# Side-chain swaps in a minibinder against Pcc1

The target is the transcription factor Pcc1 from Candidatus Marsarchaeota group 2.

Target sequence: MYSKRMVRRLWPSPSEVCSVSTSTLGLTEVDAELCVHMVSPAQAESVYWAVLPEVETWPRGATSVRLTLSGSTVCAYIHATRISDMRAALNSVGSWLHVAATLLGEVA

Starting minibinder: MKSAEELFEEMARPIKELFKAVKNRDQRKLFGGLLSAYIRARRRVEAIDDPEERRREARRHIGELEPRLREVAERLQ

Backbone model:
């Protein structure tokens, strides 16, 4: 089994950059880290509780997601075995984090 | 009349106001549950292509969220 990991921390903004890499040798493992830095610990904790139910009920199989809270920062860690599955997971988790953070007025 | 987006924006206002009343960890968890339900409803409605169906489903989800909003507001007092 070949495994390649790239970890990148991102601050969500009107323009987000996320990078993912894969092996072309037939078996692929992809890991991603998506972090949102909030204005306050209270906001971060509220976002964490808003997103956590989706992460805890994440379908078993091609992808797995873990959510962490540290101070004013919420991070999602995503593991997938295919780039297409990683792209779908990033879109879903990123959307949850973005909507939650934006609704509370703190993306800056 | 009002689009699905406008309906969710109208509900977002009282949710934002309620967040201002959240003071401690237990309340942040309680508020987080409400926020989770709002986002889930919004995402489900946004996935609907037909504008009339989107508006109808938005009204249904908002009708389900309103009593939850009131309950959370009462528990924060």
């Amino acid at each position: 089994m070949y495994s390649k990991r790239m970890v990148r921390r991102l601050w969500p903004s009107p323009s987000e950059v996320c990078s993912v890499s894969t092996s072309t040798l037939g078996l692929t493992e992809v890991d991603a880290e998506l972090c949102v830095h909030m204005v306050s610990p209270a906001q971060a904790e509220s976002v964490y509780w808003a997103v956590l139910p989706e992460v805890e009920t994440w379908p078993r199989g091609a992808t797995s997601v873990r959510l962490t809270l540290s101070g004013s920062t919420v991070c999602a860690y995503i593991h997938a075995t295919r780039i297409s599955d990683m792209r779908a997971a990033l879109n879903s988790v990123g959307s949850w984090l973005h909507v939650a953070a934006t609704l509370l007025g703190e993306v800056a | 009349m009002k689009s699905a987006e406008e309906l969710f924006e109208e509900m977002a206002r009282p949710i934002k106001e309620l967040f201002k009343a959240v003071k401690n960890r237990d309340q942040r968890k309680l508020f987080g549950g409400l926020l989770s339900a709002y986002i889930r409803a919004r995402r489900r409605v946004e996935a609907i292509d037909d504008p009339e169906e989107r508006r109808r489903e938005a009204r249904r989800h908002i009708g389900e969220l309103e009593p939850r909003l009131r309950e959370v507001a009462e528990r924060l007092q």

All structures, rankings and statements about binding here come from computation, and none were measured in the lab.

## Contacts around the target's Trp49 and Leu103

The first swap, G32N, replaced a glycine in binder helix 2 that only grazed the target's Ser46, Trp49 and Ala50. It ranked worse than the start. Asn32 hydrogen-bonded to Ser46 and lay against Trp49, but the binder's Arg25 lost its salt bridge to target Glu45, and its Lys29 left Trp49. A side chain this close to the target probably nudged the helix out of place.

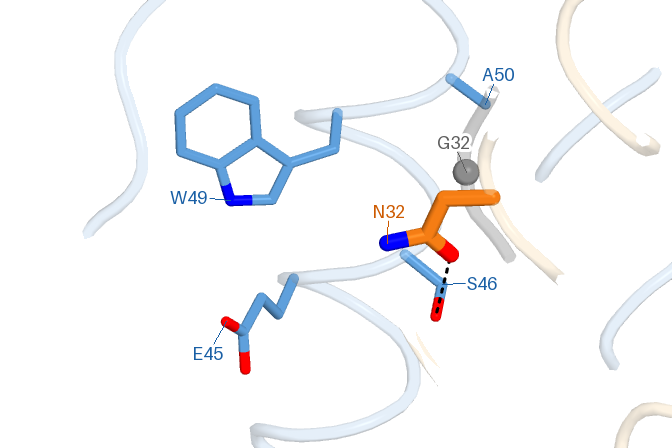
G32N, with the old residue in gray, the new one in orange, and target Glu45, Ser46, Trp49 and Ala50 in blue. Throughout, dashed lines are the polar contacts of just the one model drawn; the text follows the consensus of the predictions, so the two can differ.

In binder helix 1, K16F changed a lysine that rested on the target's Leu103. This variant ranked far worse. Phe16 reached both Leu103 and its neighbor Leu104, and further contacts appeared elsewhere, so the packing does not explain the drop. Losing the positive charge may have mattered.

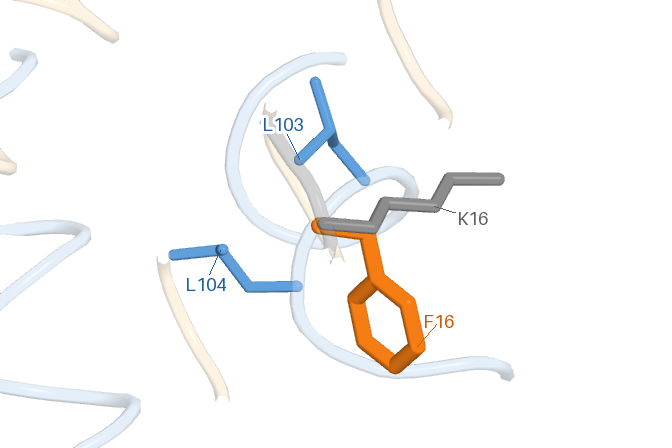
K16F beside target Leu103 and Leu104.

I39V shortened a helix 2 residue nestled against the target's Trp96, Val99 and Ala100. It ranked worse. Valine kept the same partners, but with one carbon fewer it presumably filled that hydrophobic patch less snugly.

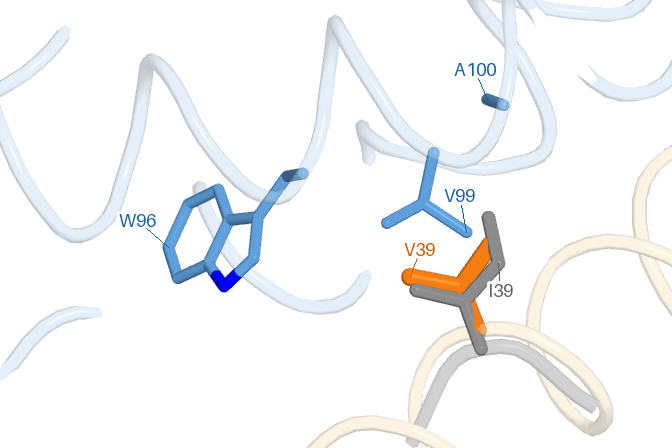
I39V with target Trp96, Val99 and Ala100.

K16E reversed the charge of the binder lysine lying on target Leu103. The result ranked worse, and Glu16 only brushed that leucine. Together with the phenylalanine variant, this suggested that the position suited lysine's combination of a nonpolar stem and a positive tip.

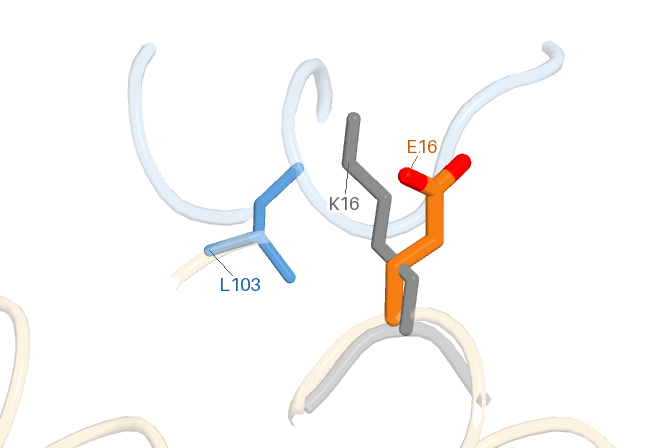
K16E next to target Leu103.

The helix 2 swap K29R altered a lysine that leaned on the target's Trp49. The ranking hardly moved, and the start remained the running best. Arg29 met the same ring, and either long side chain could apparently cover it.

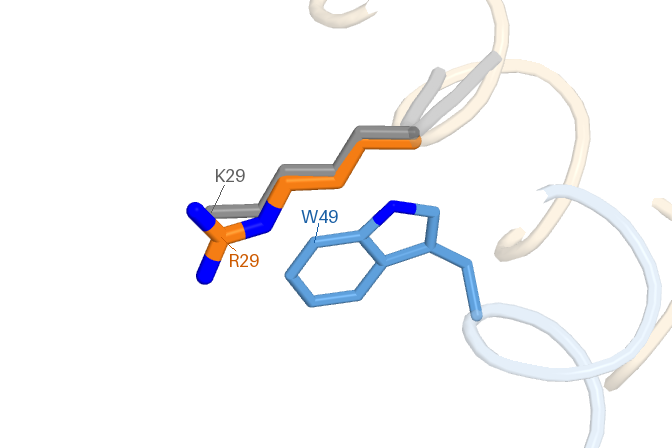
K29R against target Trp49.

## Binder helix 2 across the target's helices

L35Y put an aromatic ring in place of a binder leucine that touched the target's Ala50, Leu103 and Leu104. The variant ranked far worse, and no reliable bound arrangement was predicted. Tyrosine was probably too bulky for this spot between the target's helices.

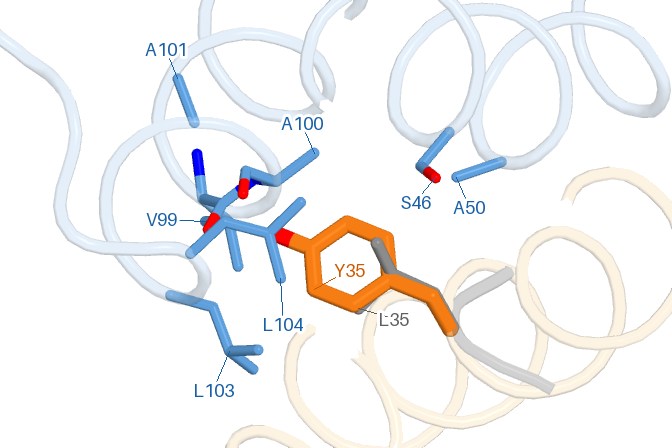
L35Y laid onto the earlier design's pose, among target residues including Ala50, Ala100, Leu103 and Leu104.

L35K gave the same binder position, facing target Ala50, Leu103 and Leu104, a flexible, charged side chain. It too ranked far worse and could not be placed on the target with confidence. Burying a charge among nonpolar residues is costly, which was the likely problem here.

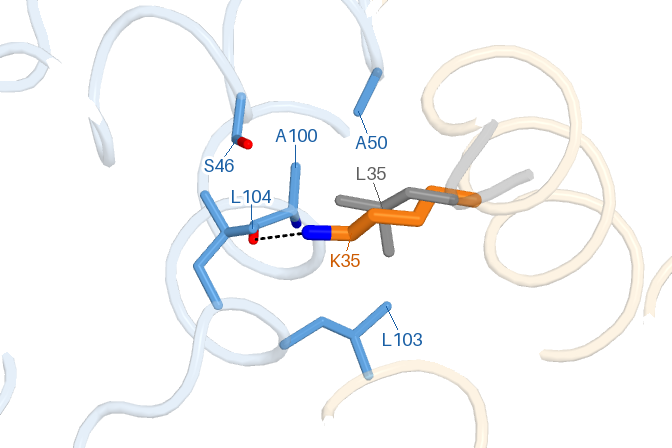
L35K with target Ser46, Ala50, Ala100, Leu103 and Leu104.

Farther along helix 2, R43T removed an arginine that hydrogen-bonded to the target's Ser92 and Ser95 and lay on its Trp96. This ranked about level with the running best and was not kept. Thr43 scarcely reached the target, while the binder's Ile15 and Tyr38 picked up target Leu103 and Val99, respectively. Either those gains compensated or the hydrogen bonds had been worth little.

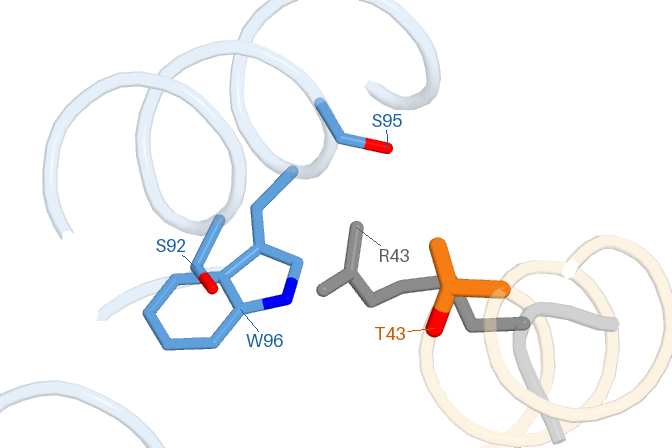
R43T near target Ser92, Ser95 and Trp96.

S36N lengthened a helix 2 serine that touched the target's Ala50 and hydrogen-bonded to its backbone. The variant ranked better and became the running best. Asn36 preserved both interactions, added a hydrogen bond to target Glu54 and settled against target Pro53. The binder's Phe19 also gained contact with target Ala42. The amide seemed to have the reach to link polar partners that serine could not span.

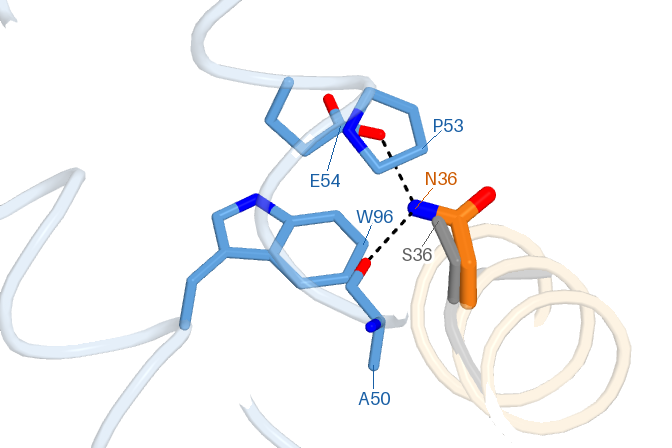
S36N with target Ala50, Pro53, Glu54 and Trp96.

## The Glu45 edge and the hydrophobic center

With Asn36 carried forward, R28L replaced a helix 2 arginine that contacted the target's Ala42 and formed a salt bridge with its Glu45. The ranking was essentially unchanged, so the swap was not retained. Leu28 touched both residues without the charge pair, and the binder's Arg42 gained contact with target Val99. The bridge appeared dispensable, as is common where water competes for charges.

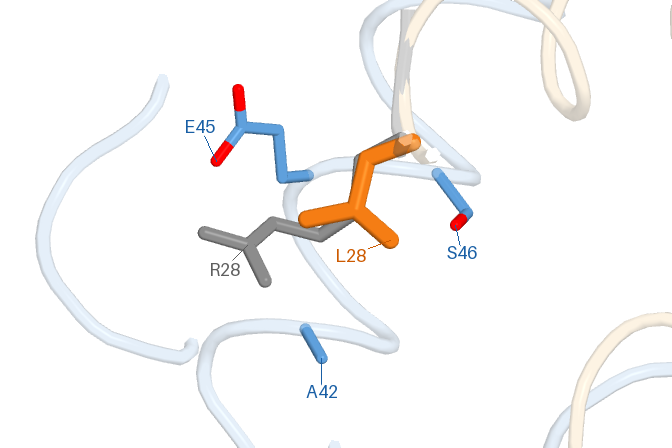
R28L beside target Ala42, Glu45 and Ser46.

Next came I15V/R28K/K29E/R40K. The binder's Ile15 had skimmed target Leu103, and its Lys29 had rested on target Trp49. Its Arg28 and Arg40 had paired with target Glu45 and Glu54, respectively. The combination ranked worse. Both new lysines kept the salt bridges and Glu29 stayed on Trp49, but Val15 made no lasting contact. Elsewhere, the binder's Leu35 left Leu103, its Arg25 lost the bridge to Glu45, and its Arg43 lost the hydrogen bond to target Ser95. Small losses may have added up, with no single swap identifiable as the cause.

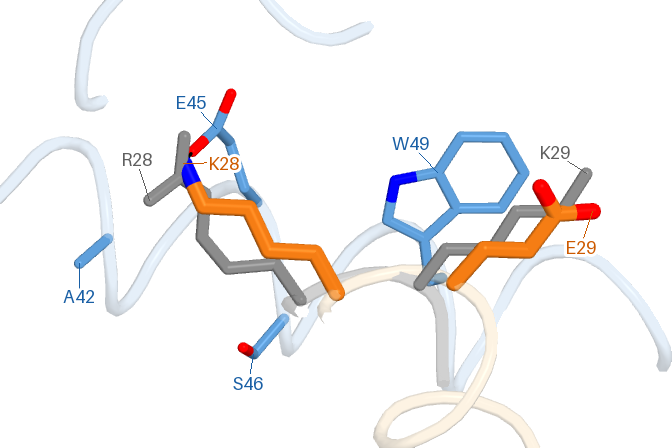
R28K/K29E with target Ala42, Glu45, Ser46 and Trp49.

I15A/K20R/L35A/N36L also spanned both binder helices. In helix 1, Ile15 had lightly touched target Leu103 and Lys20 had met target Val107. In helix 2, Leu35 had sat against target Ala50, Leu103 and Leu104, while Asn36 had bonded to target Ala50 and Glu54. This variant ranked far worse and yielded no trustworthy complex. Shrinking Leu35 and removing the amide of Asn36 were plausible causes, though neither was isolated.

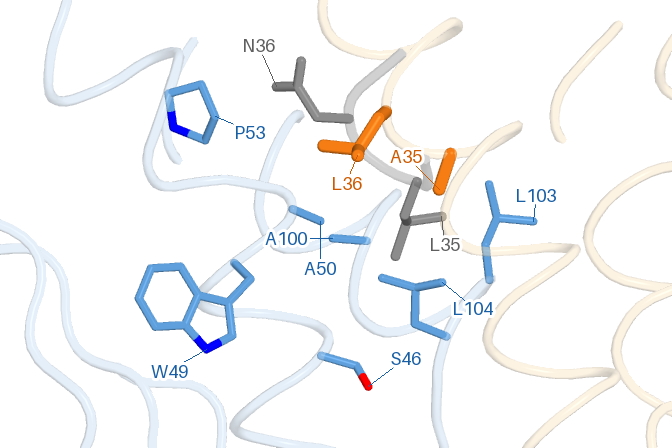
L35A/N36L amid target residues including Ala50, Pro53, Leu103 and Leu104.

In A12M/K16I/F19Y/R28I, most swaps fell in binder helix 1. There, Ala12 had just reached target Leu103, and Lys16 by now touched target Leu103 and Val107 and paired with target Glu106. The binder's Phe19 had covered target Ala42, Gln43, Leu104 and Val107, and its Arg28 had bridged to target Glu45. The set ranked far worse than the running best. Met12 settled on Leu103 and Ile28 added target Ser46, but both salt bridges disappeared, Ile16 held only Val107, and Tyr19 kept only Gln43 and Leu104. This fitted a preference for lysine at position 16, although the other swaps could have contributed.

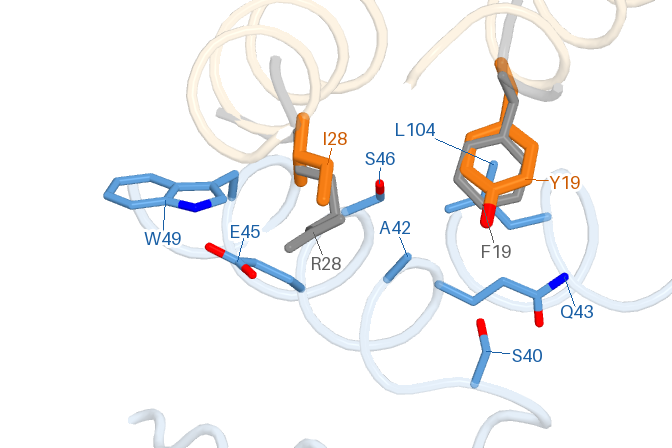
F19Y/R28I with target residues including Ala42, Gln43, Glu45 and Leu104.

A12L/K16E/K29L/L35I changed the binder's Ala12 and Lys16 beside target Leu103, its Lys29 on target Trp49, and its Leu35 between target Ala50, Leu103 and Leu104. It ranked far worse, with no dependable placement from which to read contacts. K16E had already hurt alone, and isoleucine, which branches closer to the backbone than leucine, may have fitted position 35 poorly.

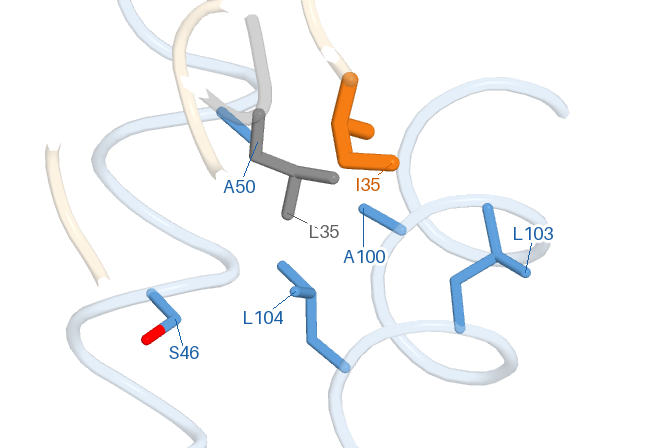
L35I facing target Ser46, Ala50, Ala100, Leu103 and Leu104.

Another variant combined F19M/R25Q/N36D/I39V. The binder's Phe19 had stretched from target Ala42 to Val107, and its Arg25 had paired with target Glu45. Its Asn36 had bonded to target Ala50 and Glu54, and its Ile39 had occupied the patch by target Trp96. The design ranked far worse, and its position on the target was uncertain. Asp36 would be expected to repel Glu54, and I39V had been unfavorable alone, but the effects could not be separated.

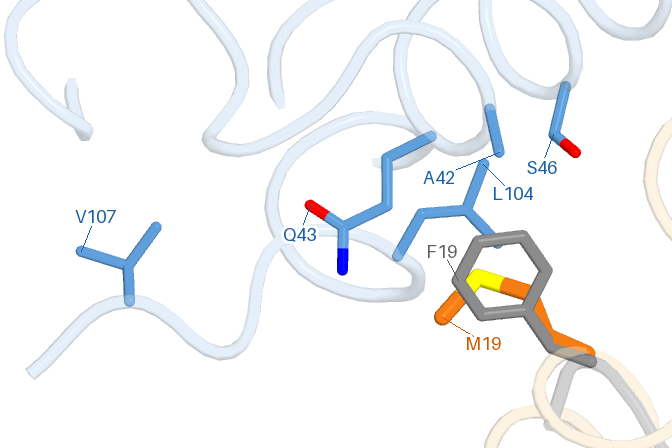
F19M near target Ala42, Gln43, Ser46, Leu104 and Val107.

## Contacts from the target's Glu45 to its Trp96

P14A/R25A/R28L/R43L replaced a helix 1 proline with no stable target contact, along with arginines in helix 2. Of these, Arg25 and Arg28 had formed salt bridges with target Glu45, while Arg43 had bonded to target Ser95 and touched target Trp96. This variant ranked better, and all its swaps entered the running best.

Ala14 still made no steady contact and Ala25 hardly reached Glu45. Leu28 lay against target Ala42 and Glu45, and Leu43 against target Ser95 and Trp96. The binder's Ala12 and Ile15 closed onto target Leu103, and its Arg42 onto target Val99, although its Lys16 lost the bridge to target Glu106 and its Lys20 left target Val107. Removing a proline may have regularized helix 1, and nonpolar packing may have substituted for polar contacts. Only R28L had been tried alone, with a neutral result, so no one swap could be credited.

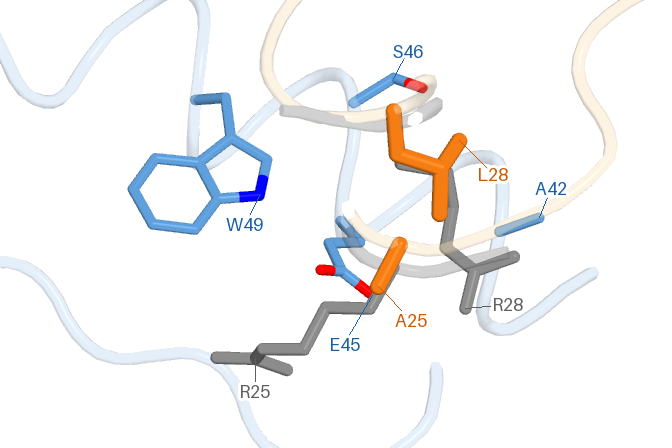
R25A/R28L beside target Ala42, Glu45, Ser46 and Trp49.

On that background, N36M exchanged the binder asparagine that touched target Pro53 and hydrogen-bonded to target Glu54 and the Ala50 backbone. It ranked far worse. Met36 spread over the target's Ala50, Val51, Glu54 and Trp96 but made neither hydrogen bond, and the binder's Lys16, Leu28 and Leu43 slipped off target Leu103, Ala42 and Trp96, respectively. The longer, nonpolar chain probably left polar groups unsatisfied and displaced the binder.

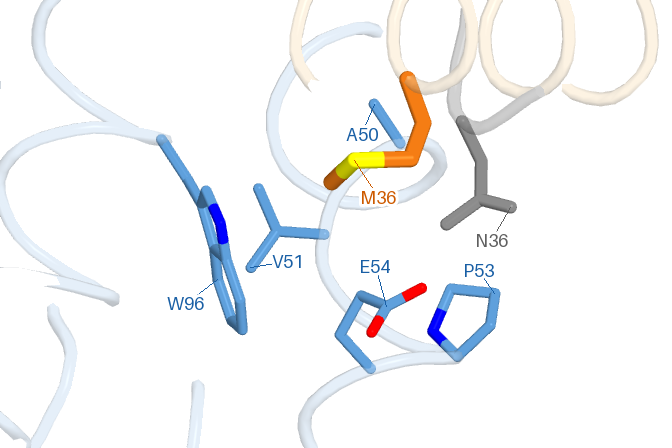
N36M with target Ala50, Val51, Pro53, Glu54 and Trp96.

## The interface as a whole

The best design overall carried P14A/R25A/R28L/S36N/R43L. It ranked far better than the start, and its interface was predicted with confidence.

Final sequence: MKSAEELFEEMARAIKELFKAVKNADQLKLFGGLLNAYIRARLRVEAIDDPEERRREARRHIGELEPRLREVAERLQ

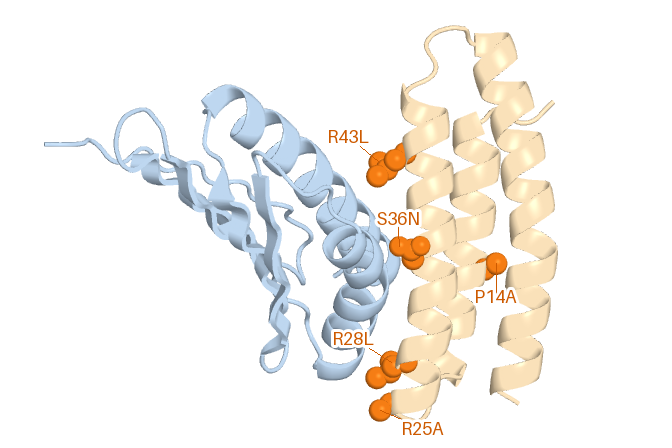
The final complex, with the target in pale blue, the binder in pale orange and side chains that differ from the start as orange spheres.

The predictions favor a closely fitted hydrophobic center, with binder Leu35 against target Ala50, Leu103 and Leu104, and binder Ile39 against target Trp96, Val99 and Ala100. The binder's Phe19, Phe31 and Tyr38 extend that surface, though none was tested alone. Beside it, the models prefer Asn36, a compact polar binder residue that bonds to target Glu54 and the Ala50 backbone. They also favor keeping the binder's Gly32 where the helices approach closely, and its Lys16 over target Leu103.

Salt bridges to target Glu45 and hydrogen bonds from binder position 43 appear optional. For predicted binding, the things to avoid on the binder are a ring or charge at 35, a smaller residue at 39, a long nonpolar chain at 36, added bulk at 32, and an aromatic or acidic residue at 16.